Reading an antibody interface on glucose-inhibited division protein B

The target is glucose-inhibited division protein B from Chromatocurvus halotolerans, or possibly one domain of it. The site is a patch of beta strands and adjoining loops, rich in charged and aromatic side chains.

Target sequence: MRHAAIIVALLSLIACTGDNAADVTLAQLAAQQDDYAGRQVVVSGTLRSHPDPLHYWIEDDAYHRVELDFPGDLTGREGEPLTVRGRFRYQPDRGRSIKVVSLE

Starting antibody Fv: VH: EVKLVESGGGLVQPGGSLRLACATSGFTFSKYVMSWVRQPPGKALEWLGFIHSGKYGETTEYSASVKGRFTISRDNSQSSLYLQMNTLRAEDSATYYCARPGNTLIEGTGYWGQGTLVTVSA VL: DIVMTQSPSSLAVSAGEKVTMNCKSSQSLYGYSSERHYLAWYQQKPGQSPKLLIYWASTRESGVPDRFTGSGSGTDFALTISSVQAEDLAVYYCKQSYSTTTFGGGTKLEIK

Modelled complex:
């Protein structure tokens, strides 16, 4: 009983971070970046890029941004609305990014 | 020797149009992202936009100040970059520079031309 | 857009002195994909086109003297000239290339 409850609680914490992504806005991520650091999120924005080095982000109309760490090809999709699911990362000297799991 | 030479500047009336060219030599033009930057007399530099190399589909991006009015294009066979400027305003008066990334291909404004002056005046 | 704020707007020093000028961005310039800060420094001498000095916040462009040092991270950056020379008379601009491109307002360096 005790061992099963502990295992369930630990598995629940791990599963919640992976399976129960928080549905957020870019403004929420910008305002509460420390609170969301390390968590799974679902967030939408307009895809943007900059060359050399080529990098991509999504942004809202107030220019809240998150960089996309995405292994796929986003070439030619600039200006599209995207919804991304992934692990949100933040550090004061590194800013905001998402390690993308899927595009929705 | 990397060389960038802007041309096509001059005096134009408000609401008019002008096409700038940047002739390049000394490098494989088609390989590089290219940018336009302007500087009003006595003021700071302002980036206007870039155009990707062919590897990345030659897509473009513009600053908010010129989006919808200016168009960047390139002709890789002539090693030339272009800026079509429409609906010109007095605040568009500036020296216009074309720019290429530095030796590492990492920074999009490493080499600059000498600039061409555009004056928008009634 | 990312706002770039340079300070001071101008300064005057004697040859041989050390100077530091600052650049602050409204958002982080760090790119996770490259592990670089997308911050560059440019020198524009009177009557000349701008010249790239520093990219990725701290990497000197080829041919730039080692007296020029870029530093900083995140949103706070500096350009230091360890021993100013007469030929360093210029306006210095920082530039972000994280989201579009934005130049700072410049720092004018004069030599007494």
């Amino acid at each position: 009983m005790r061992h099963a409850a502990i295992i369930v609680a630990l598995l629940s914490l791990i599963a919640c971070t992976g399976d129960n992504a928080a549905d957020v806005t870019l403004a929420q991520l910008a305002a509460q970046q420390d609170d969301y650091a390390g968590r799974q999120v679902v967030v939408s924005g307009t895809l943007r890029s900059h060359p050399d080095p080529l990098h991509y982000w999504i942004e809202d109309d107030a220019y809240h941004r998150v960089e996309l760490d995405f292994p796929g090809d986003l070439t030619g999709r600039e200006g599209e609305p995207l919804t991304v699911r992934g692990r949100f990362r933040y550090q004061p000297d590194r800013g905001r990014s998402i390690k993308v799991v899927s595009l929705e | 020797e990397v060389k960038l030479v802007e041309s096509g500047g001059g005096l134009v009336q408000p609401g008019g149009s002008l096409r700038l060219a940047c002739a390049t030599s000394g490098f494989t033009f088609s390989k590089y992202v290219m940018s336009w930057v302007r500087q009003p007399p006595g003021k700071a530099l302002e980036w206007l936009g870039f155009i990707h190399s062919g590897k990345y589909g030659e897509t473009t991006e513009y600053s908010a100040s010129v989006k919808g009015r200016f168009t960047i294009s390139r002709d890789n066979s002539q090693s030339s970059l272009y800026l079509q400027m429409n609906t010109l305003r007095a605040e568009d008066s500036a020296t216009y520079y074309c720019a290429r990334p530095g030796n590492t291909l990492i920074e999009g404004t490493g080499y600059w031309g000498q600039g061409t002056l555009v004056t928008v005046s009634a | 857009d990312i706002v770039m704020t340079q300070s001071p707007s101008s300064l005057a020093v004697s040859a041989g002195e050390k100077v530091t000028m600052n650049c602050k961005s409204s958002q982080s310039l760090y790119g996770y994909s490259s592990e670089r800060h997308y911050l560059a420094w440019y020198q524009q001498k009177p009557g000349q086109s701008p010249k790239l000095l520093i990219y990725w916040a701290s990497t000197r462009e080829s041919g730039v003297p080692d007296r020029f040092t870029g530093s900083g991270s995140g949103t706070d950056f500096a350009l230091t000239i360890s021993s100013v020379q007469a030929e360093d008379l210029a306006v210095y601009y920082c530039k972000q290339s994280y989201s579009t491109t934005t130049f700072g307002g410049g720092t004018k360096l004069e030599i007494k």

Every structure and every effect on binding here is a computed prediction, not a measurement. Numbering runs sequentially along each chain. Antibody residues carry VH or VL, and unlabelled residues belong to the target. Each mutant is compared with the parent, the best design so far.

Q: VH V33 in CDR-H1 rests against P51, and VL Y30 in CDR-L1 against R94. How is binding affected by VH V33→I / VL Y30→M?

A: Very negatively, by prediction. The mutant has no reliable pose. Isoleucine may crowd the proline, or methionine may miss the flat surface that tyrosine offers arginine.

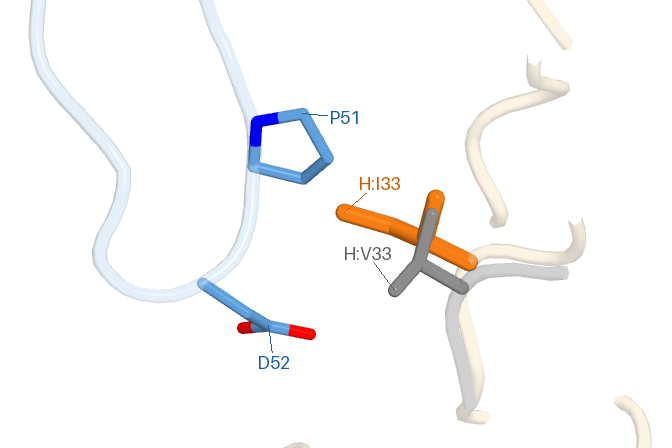
VH V33→I near P51 and D52, overlaid on the parent's pose, with the old side chain gray, the new one orange and target residues blue. Throughout, dashed lines are the polar contacts of just the one model drawn; some don't hold up in repeat predictions, and the text doesn't count them.

Q: VH L105 in CDR-H3 grazes D52, while VL S99 in CDR-L3 lies against W57 and R65. Does VH L105→T / VL S99→P enhance affinity?

A: No, predicted affinity is greatly diminished, and the docking is uncertain. Proline restricts the backbone and could distort a loop that makes several main-chain hydrogen bonds, though its effect is not isolated.

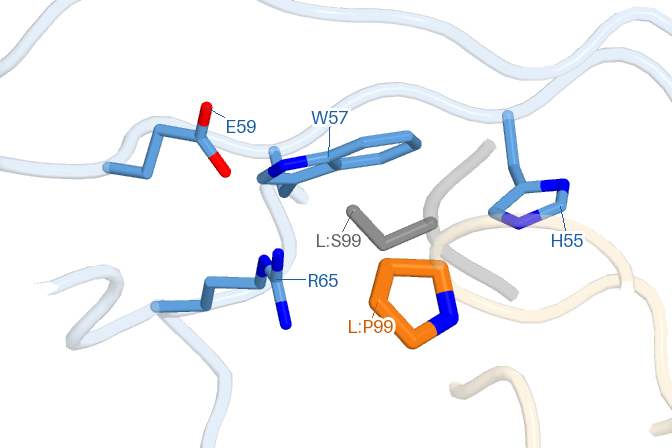
VL S99→P beside H55, W57 and R65.

Q: VH H52 in CDR-H2 contacts P51. In CDR-L1, VL S28 hydrogen-bonds to the G95 backbone and VL G31 brushes E67. Does VH H52→V / VL S28→T / VL G31→H make the association less stable?

A: Yes, far less stable in the model, which finds no convincing arrangement. Both VL substitutions add bulk to a loop that may have little room.

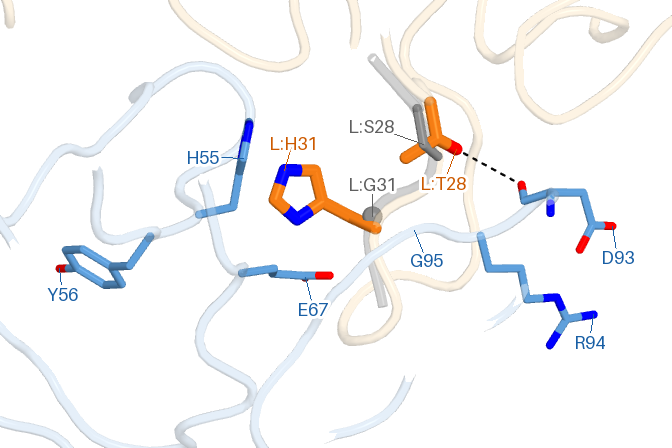
VL S28→T / VL G31→H with E67, D93, R94 and G95.

Q: In CDR-L3, the VL S97 backbone bonds to H50, and VL S99 touches W57 and R65. Imagine a mutant differing only by VL S97→D / VL S99→N. How would its affinity compare?

A: Predicted affinity is higher, and this becomes the parent. VL D97 packs against and hydrogen-bonds to H50, and its backbone bonds to H55, while VL N99 keeps both neighbours. Engaging both histidines may outweigh the contacts that VL Y32 and VL Y98 give up.

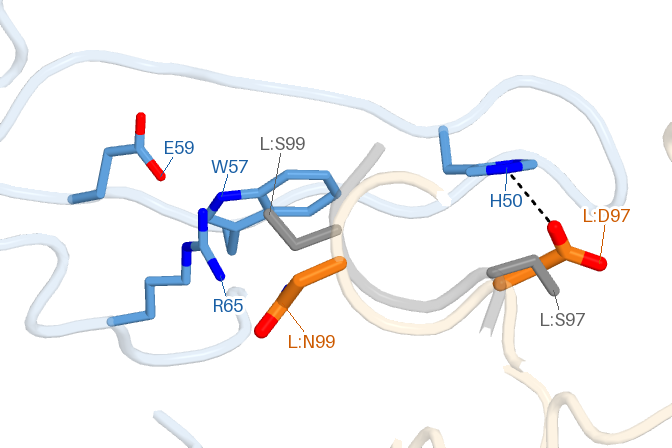
VL S97→D / VL S99→N with H50, W57 and R65.

Q: VH H52 leans on P51, while VH T104 in CDR-H3 has no lasting target contact. Should VH H52→T / VH T104→K go into affinity maturation?

A: No, it seems to undermine modelled binding. Neither new residue holds a contact. Losing the ring against P51 may cost something, as might an indirect effect of lysine on CDR-H3.

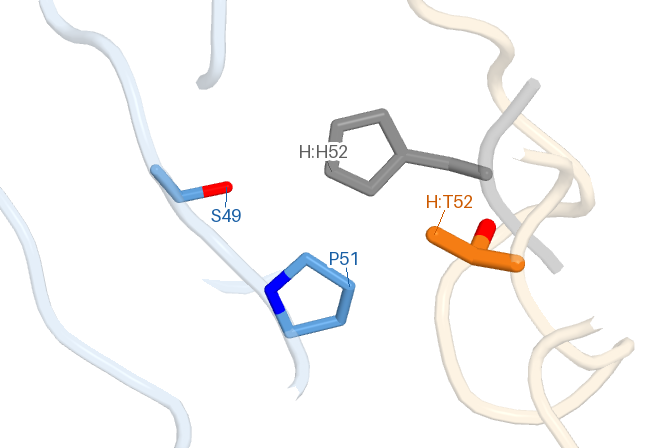
VH H52→T near S49 and P51.

Q: VH Y56 in CDR-H2 covers L54 and T75, and VL G31 just reaches E67. Does VH Y56→D / VL G31→A impair binding?

A: Yes, predicted binding is severely impaired, with no dependable pose. Aspartate is a poor replacement for a ring against leucine, and even alanine may strain a turn that suits glycine.

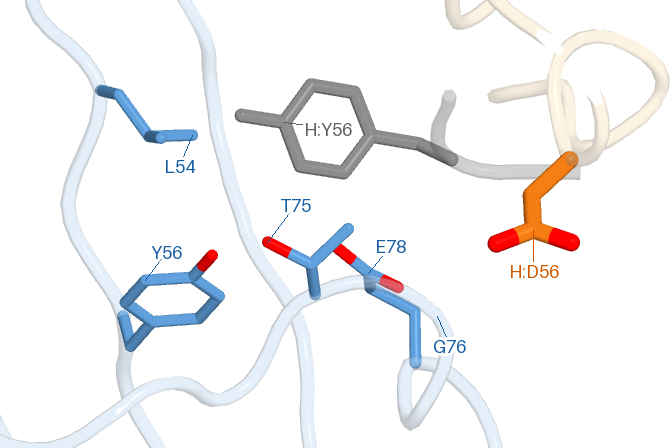
VH Y56→D with L54, T75 and E78.

Q: VH L105 skims D52, and VL T100 in CDR-L3 bonds to H50 through its backbone. How is binding affected by VH L105→E / VL T100→S?

A: Positively, by prediction, so both substitutions enter the parent. VL S100 keeps the backbone bond, VH E105 makes no persistent contact, and VH H52 leaves P51. These contacts do not explain the gain.

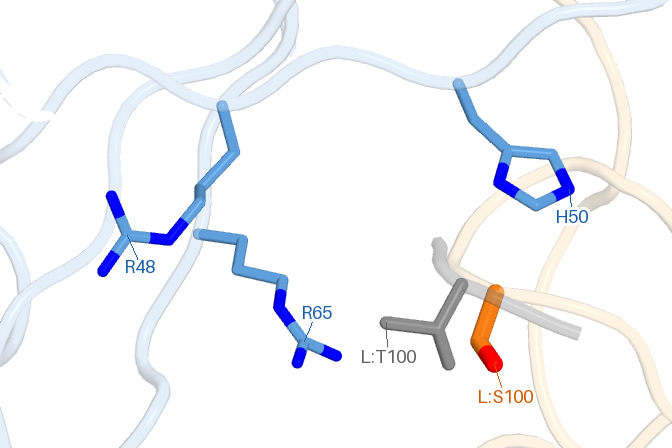
VL T100→S with R48, H50 and R65.

Q: VH F50 in CDR-H2 sits against H50 and P51, and VL Y30 against R94. Does VH F50→N / VL Y30→Q show enhanced affinity over the parent?

A: No, computed affinity drops sharply and no trustworthy pose emerges. Two aromatic rings give way to smaller amides, probably removing packing surface on both chains.

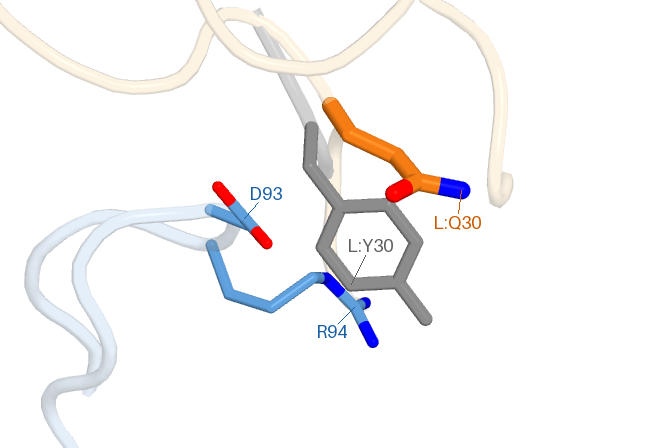
VL Y30→Q beside D93 and R94.

Q: VH V33 touches P51, VL Y30 touches R94, and the VL S100 backbone bonds to H50. Does VH V33→Y / VL Y30→F / VL S100→G destabilize the association?

A: Yes, the modelled association is less stable. Both new rings keep their predecessors' partners, but VL G100 loses the bond and only grazes H50 and W57. Glycine may loosen CDR-L3, although the other substitutions could contribute.

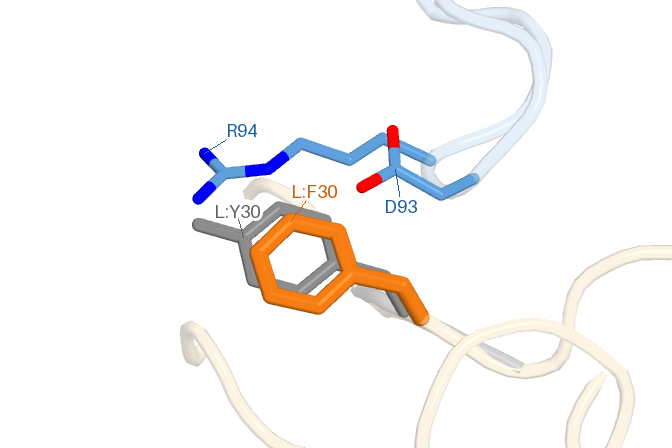
VL Y30→F beside D93 and R94.

Q: VL Y30 lies along R94, and neighbouring VL G31 lightly touches E67. Imagine the parent carrying VL Y30→W / VL G31→K. How would its affinity compare?

A: Predicted affinity is much lower, and the placement is unreliable. Lysine might seem a natural partner for E67, but two larger neighbouring side chains may disrupt the shape of CDR-L1.

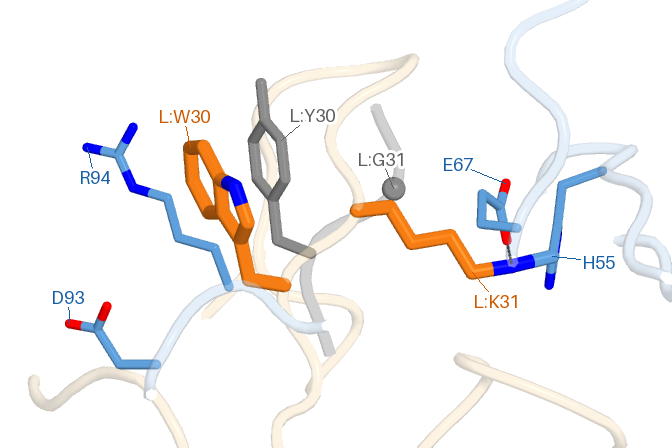
VL Y30→W / VL G31→K with H55, E67, D93 and R94.

Q: VL Y30 contacts R94, and VL N99 now rests only on R65. Should VL Y30→F / VL N99→S go into affinity maturation?

A: No, it seems to weaken predicted binding greatly. Yet VL F30 stays on R94, VL S99 packs on W57 and R65 and bonds to the latter, and VL Y98 gains a bond to E67. The contacts do not account for the loss, though the missing tyrosine hydroxyl recurs in both mutants carrying VL F30.

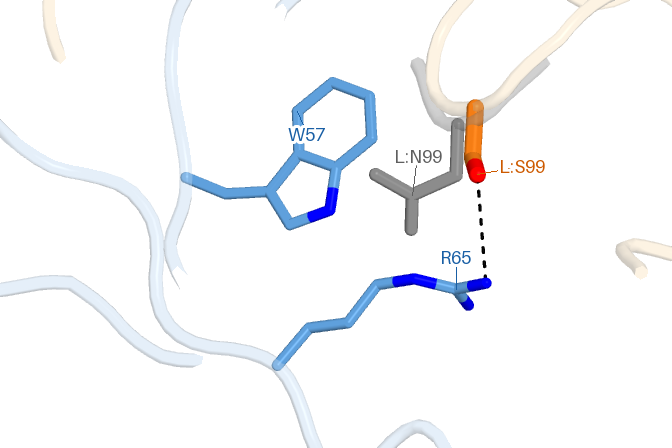
VL N99→S with W57 and R65.

Q: VH F50 contacts H50 and P51. VL D97 contacts H50, bonds through its backbone to H55 and sits near the like-charged D52, while VL N99 touches R65. Does VH F50→Y / VL D97→N / VL N99→Q impair binding?

A: Yes, computed binding is impaired. VL N97 removes the like charge and bonds to the D52 backbone, and VL Q99 reaches W57 and bonds to R65. However, VH Y50 no longer touches H50, which may outweigh these and other added contacts.

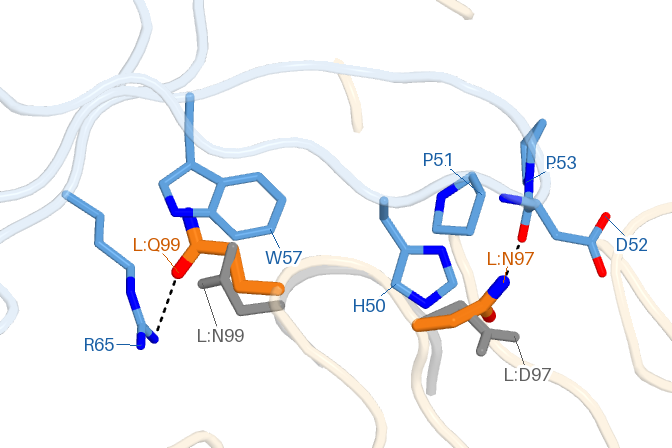
VL D97→N / VL N99→Q with H50, D52, W57 and R65.

Q: VL Y30 packs against R94, and VL Y98 in CDR-L3 holds H55 through its backbone. How is binding affected by VL Y30→P / VL Y98→W?

A: Very negatively, in the model. VL W98 keeps the bond and adds packing on H55, W57 and E67, but VL P30 scarcely reaches R94 or E67. Proline probably reshapes CDR-L1: despite new bonds elsewhere, VL S28 loses contacts with D93 and R94, and VL Y32 its bond to E67.

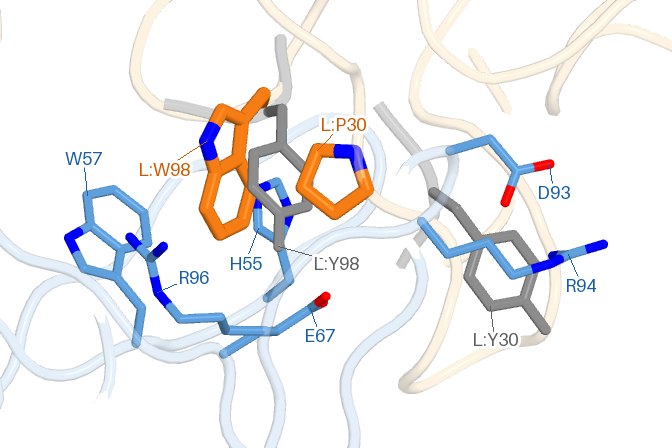
VL Y30→P / VL Y98→W with H55, W57, E67 and R94.

Q: VL D97 touches H50 close to the acidic D52, the backbones of VL D97 and VL Y98 bond to H55, and VL N99 meets R65. Does VL D97→T / VL Y98→L / VL N99→Y enhance affinity?

A: Yes, predicted affinity is enhanced, making this the parent. VL T97 packs on H50 and D52 and bonds to the D52 backbone, and both H55 bonds survive. VL Y99 lies against W57 and R65 and bonds to the E67 backbone. Aromatic packing and charge relief plausibly combine, though charge relief did not rescue the mutant with VL N97.

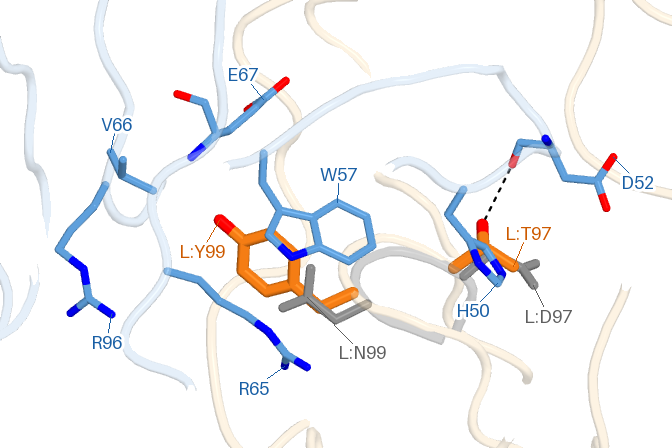
VL D97→T / VL N99→Y with H50, D52, W57, R65 and E67.

Q: VL Y30 rests on R94, and VL T101 in CDR-L3 hydrogen-bonds to H50. Does VL Y30→L / VL T101→S make the association less stable?

A: Yes, the predicted association is much less stable. VL L30 touches D93 and R94, and VL S101 keeps its bond. However, VH W47 leaves H50, VL S28 leaves R94, VL Y32 loses its bond to G95, and VH K67 approaches the like-charged R48. The whole Fv may be seated less well.

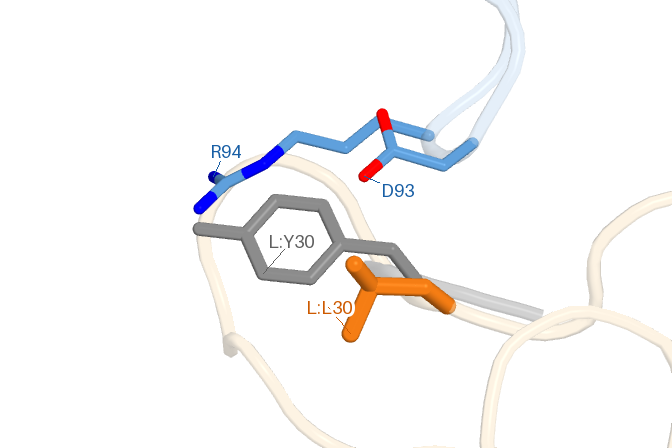
VL Y30→L beside D93 and R94.

The best design carries VH L105→E / VL S97→T / VL Y98→L / VL S99→Y / VL T100→S. It has a confidently modelled interface and far better predicted binding than the start.

Its sequence is: VH: EVKLVESGGGLVQPGGSLRLACATSGFTFSKYVMSWVRQPPGKALEWLGFIHSGKYGETTEYSASVKGRFTISRDNSQSSLYLQMNTLRAEDSATYYCARPGNTEIEGTGYWGQGTLVTVSA VL: DIVMTQSPSSLAVSAGEKVTMNCKSSQSLYGYSSERHYLAWYQQKPGQSPKLLIYWASTRESGVPDRFTGSGSGTDFALTISSVQAEDLAVYYCKQTLYSTTFGGGTKLEIK

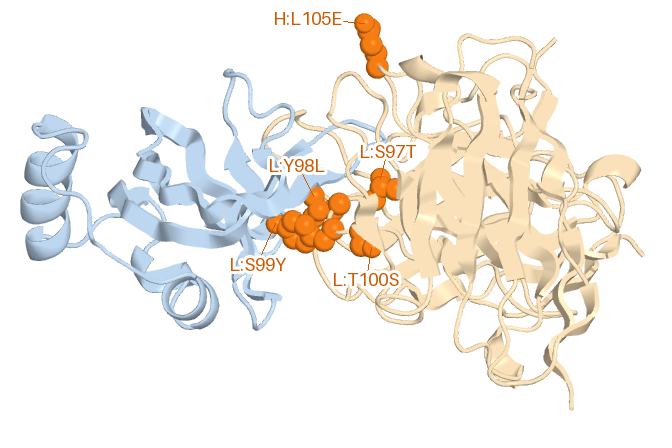
The whole complex, with the target pale blue, the antibody pale orange and side chains that differ from the start as orange spheres.

Since every mutant combines substitutions, preferences at single positions remain inferences. In CDR-L3, the predictions favor a small polar residue at VL 97 beside H50 and D52, and tyrosine at VL 99 against W57 and R65. VL 97, 98 and 100 supply backbone bonds to H55 or H50, so leucine can serve at VL 98 and serine at VL 100, while VL T101 adds a bond to H50.

In CDR-L1, they favor keeping VL Y30 on R94 and glycine at VL 31, as every mutant altering either fares worse. VL S28, VL Y32 and VL S33 hold E67 and the stretch around R94. On the other chain, hydrophobic VH V33, VH W47 and VH F50 cover H50 and P51, VH Y56 covers L54 and T75, and framework VH E61 forms a salt bridge with R48. The predictions discourage proline in the contacting VL loops, glycine at VL 100, and trading the rings at VH 50 and VH 56 for small polar side chains.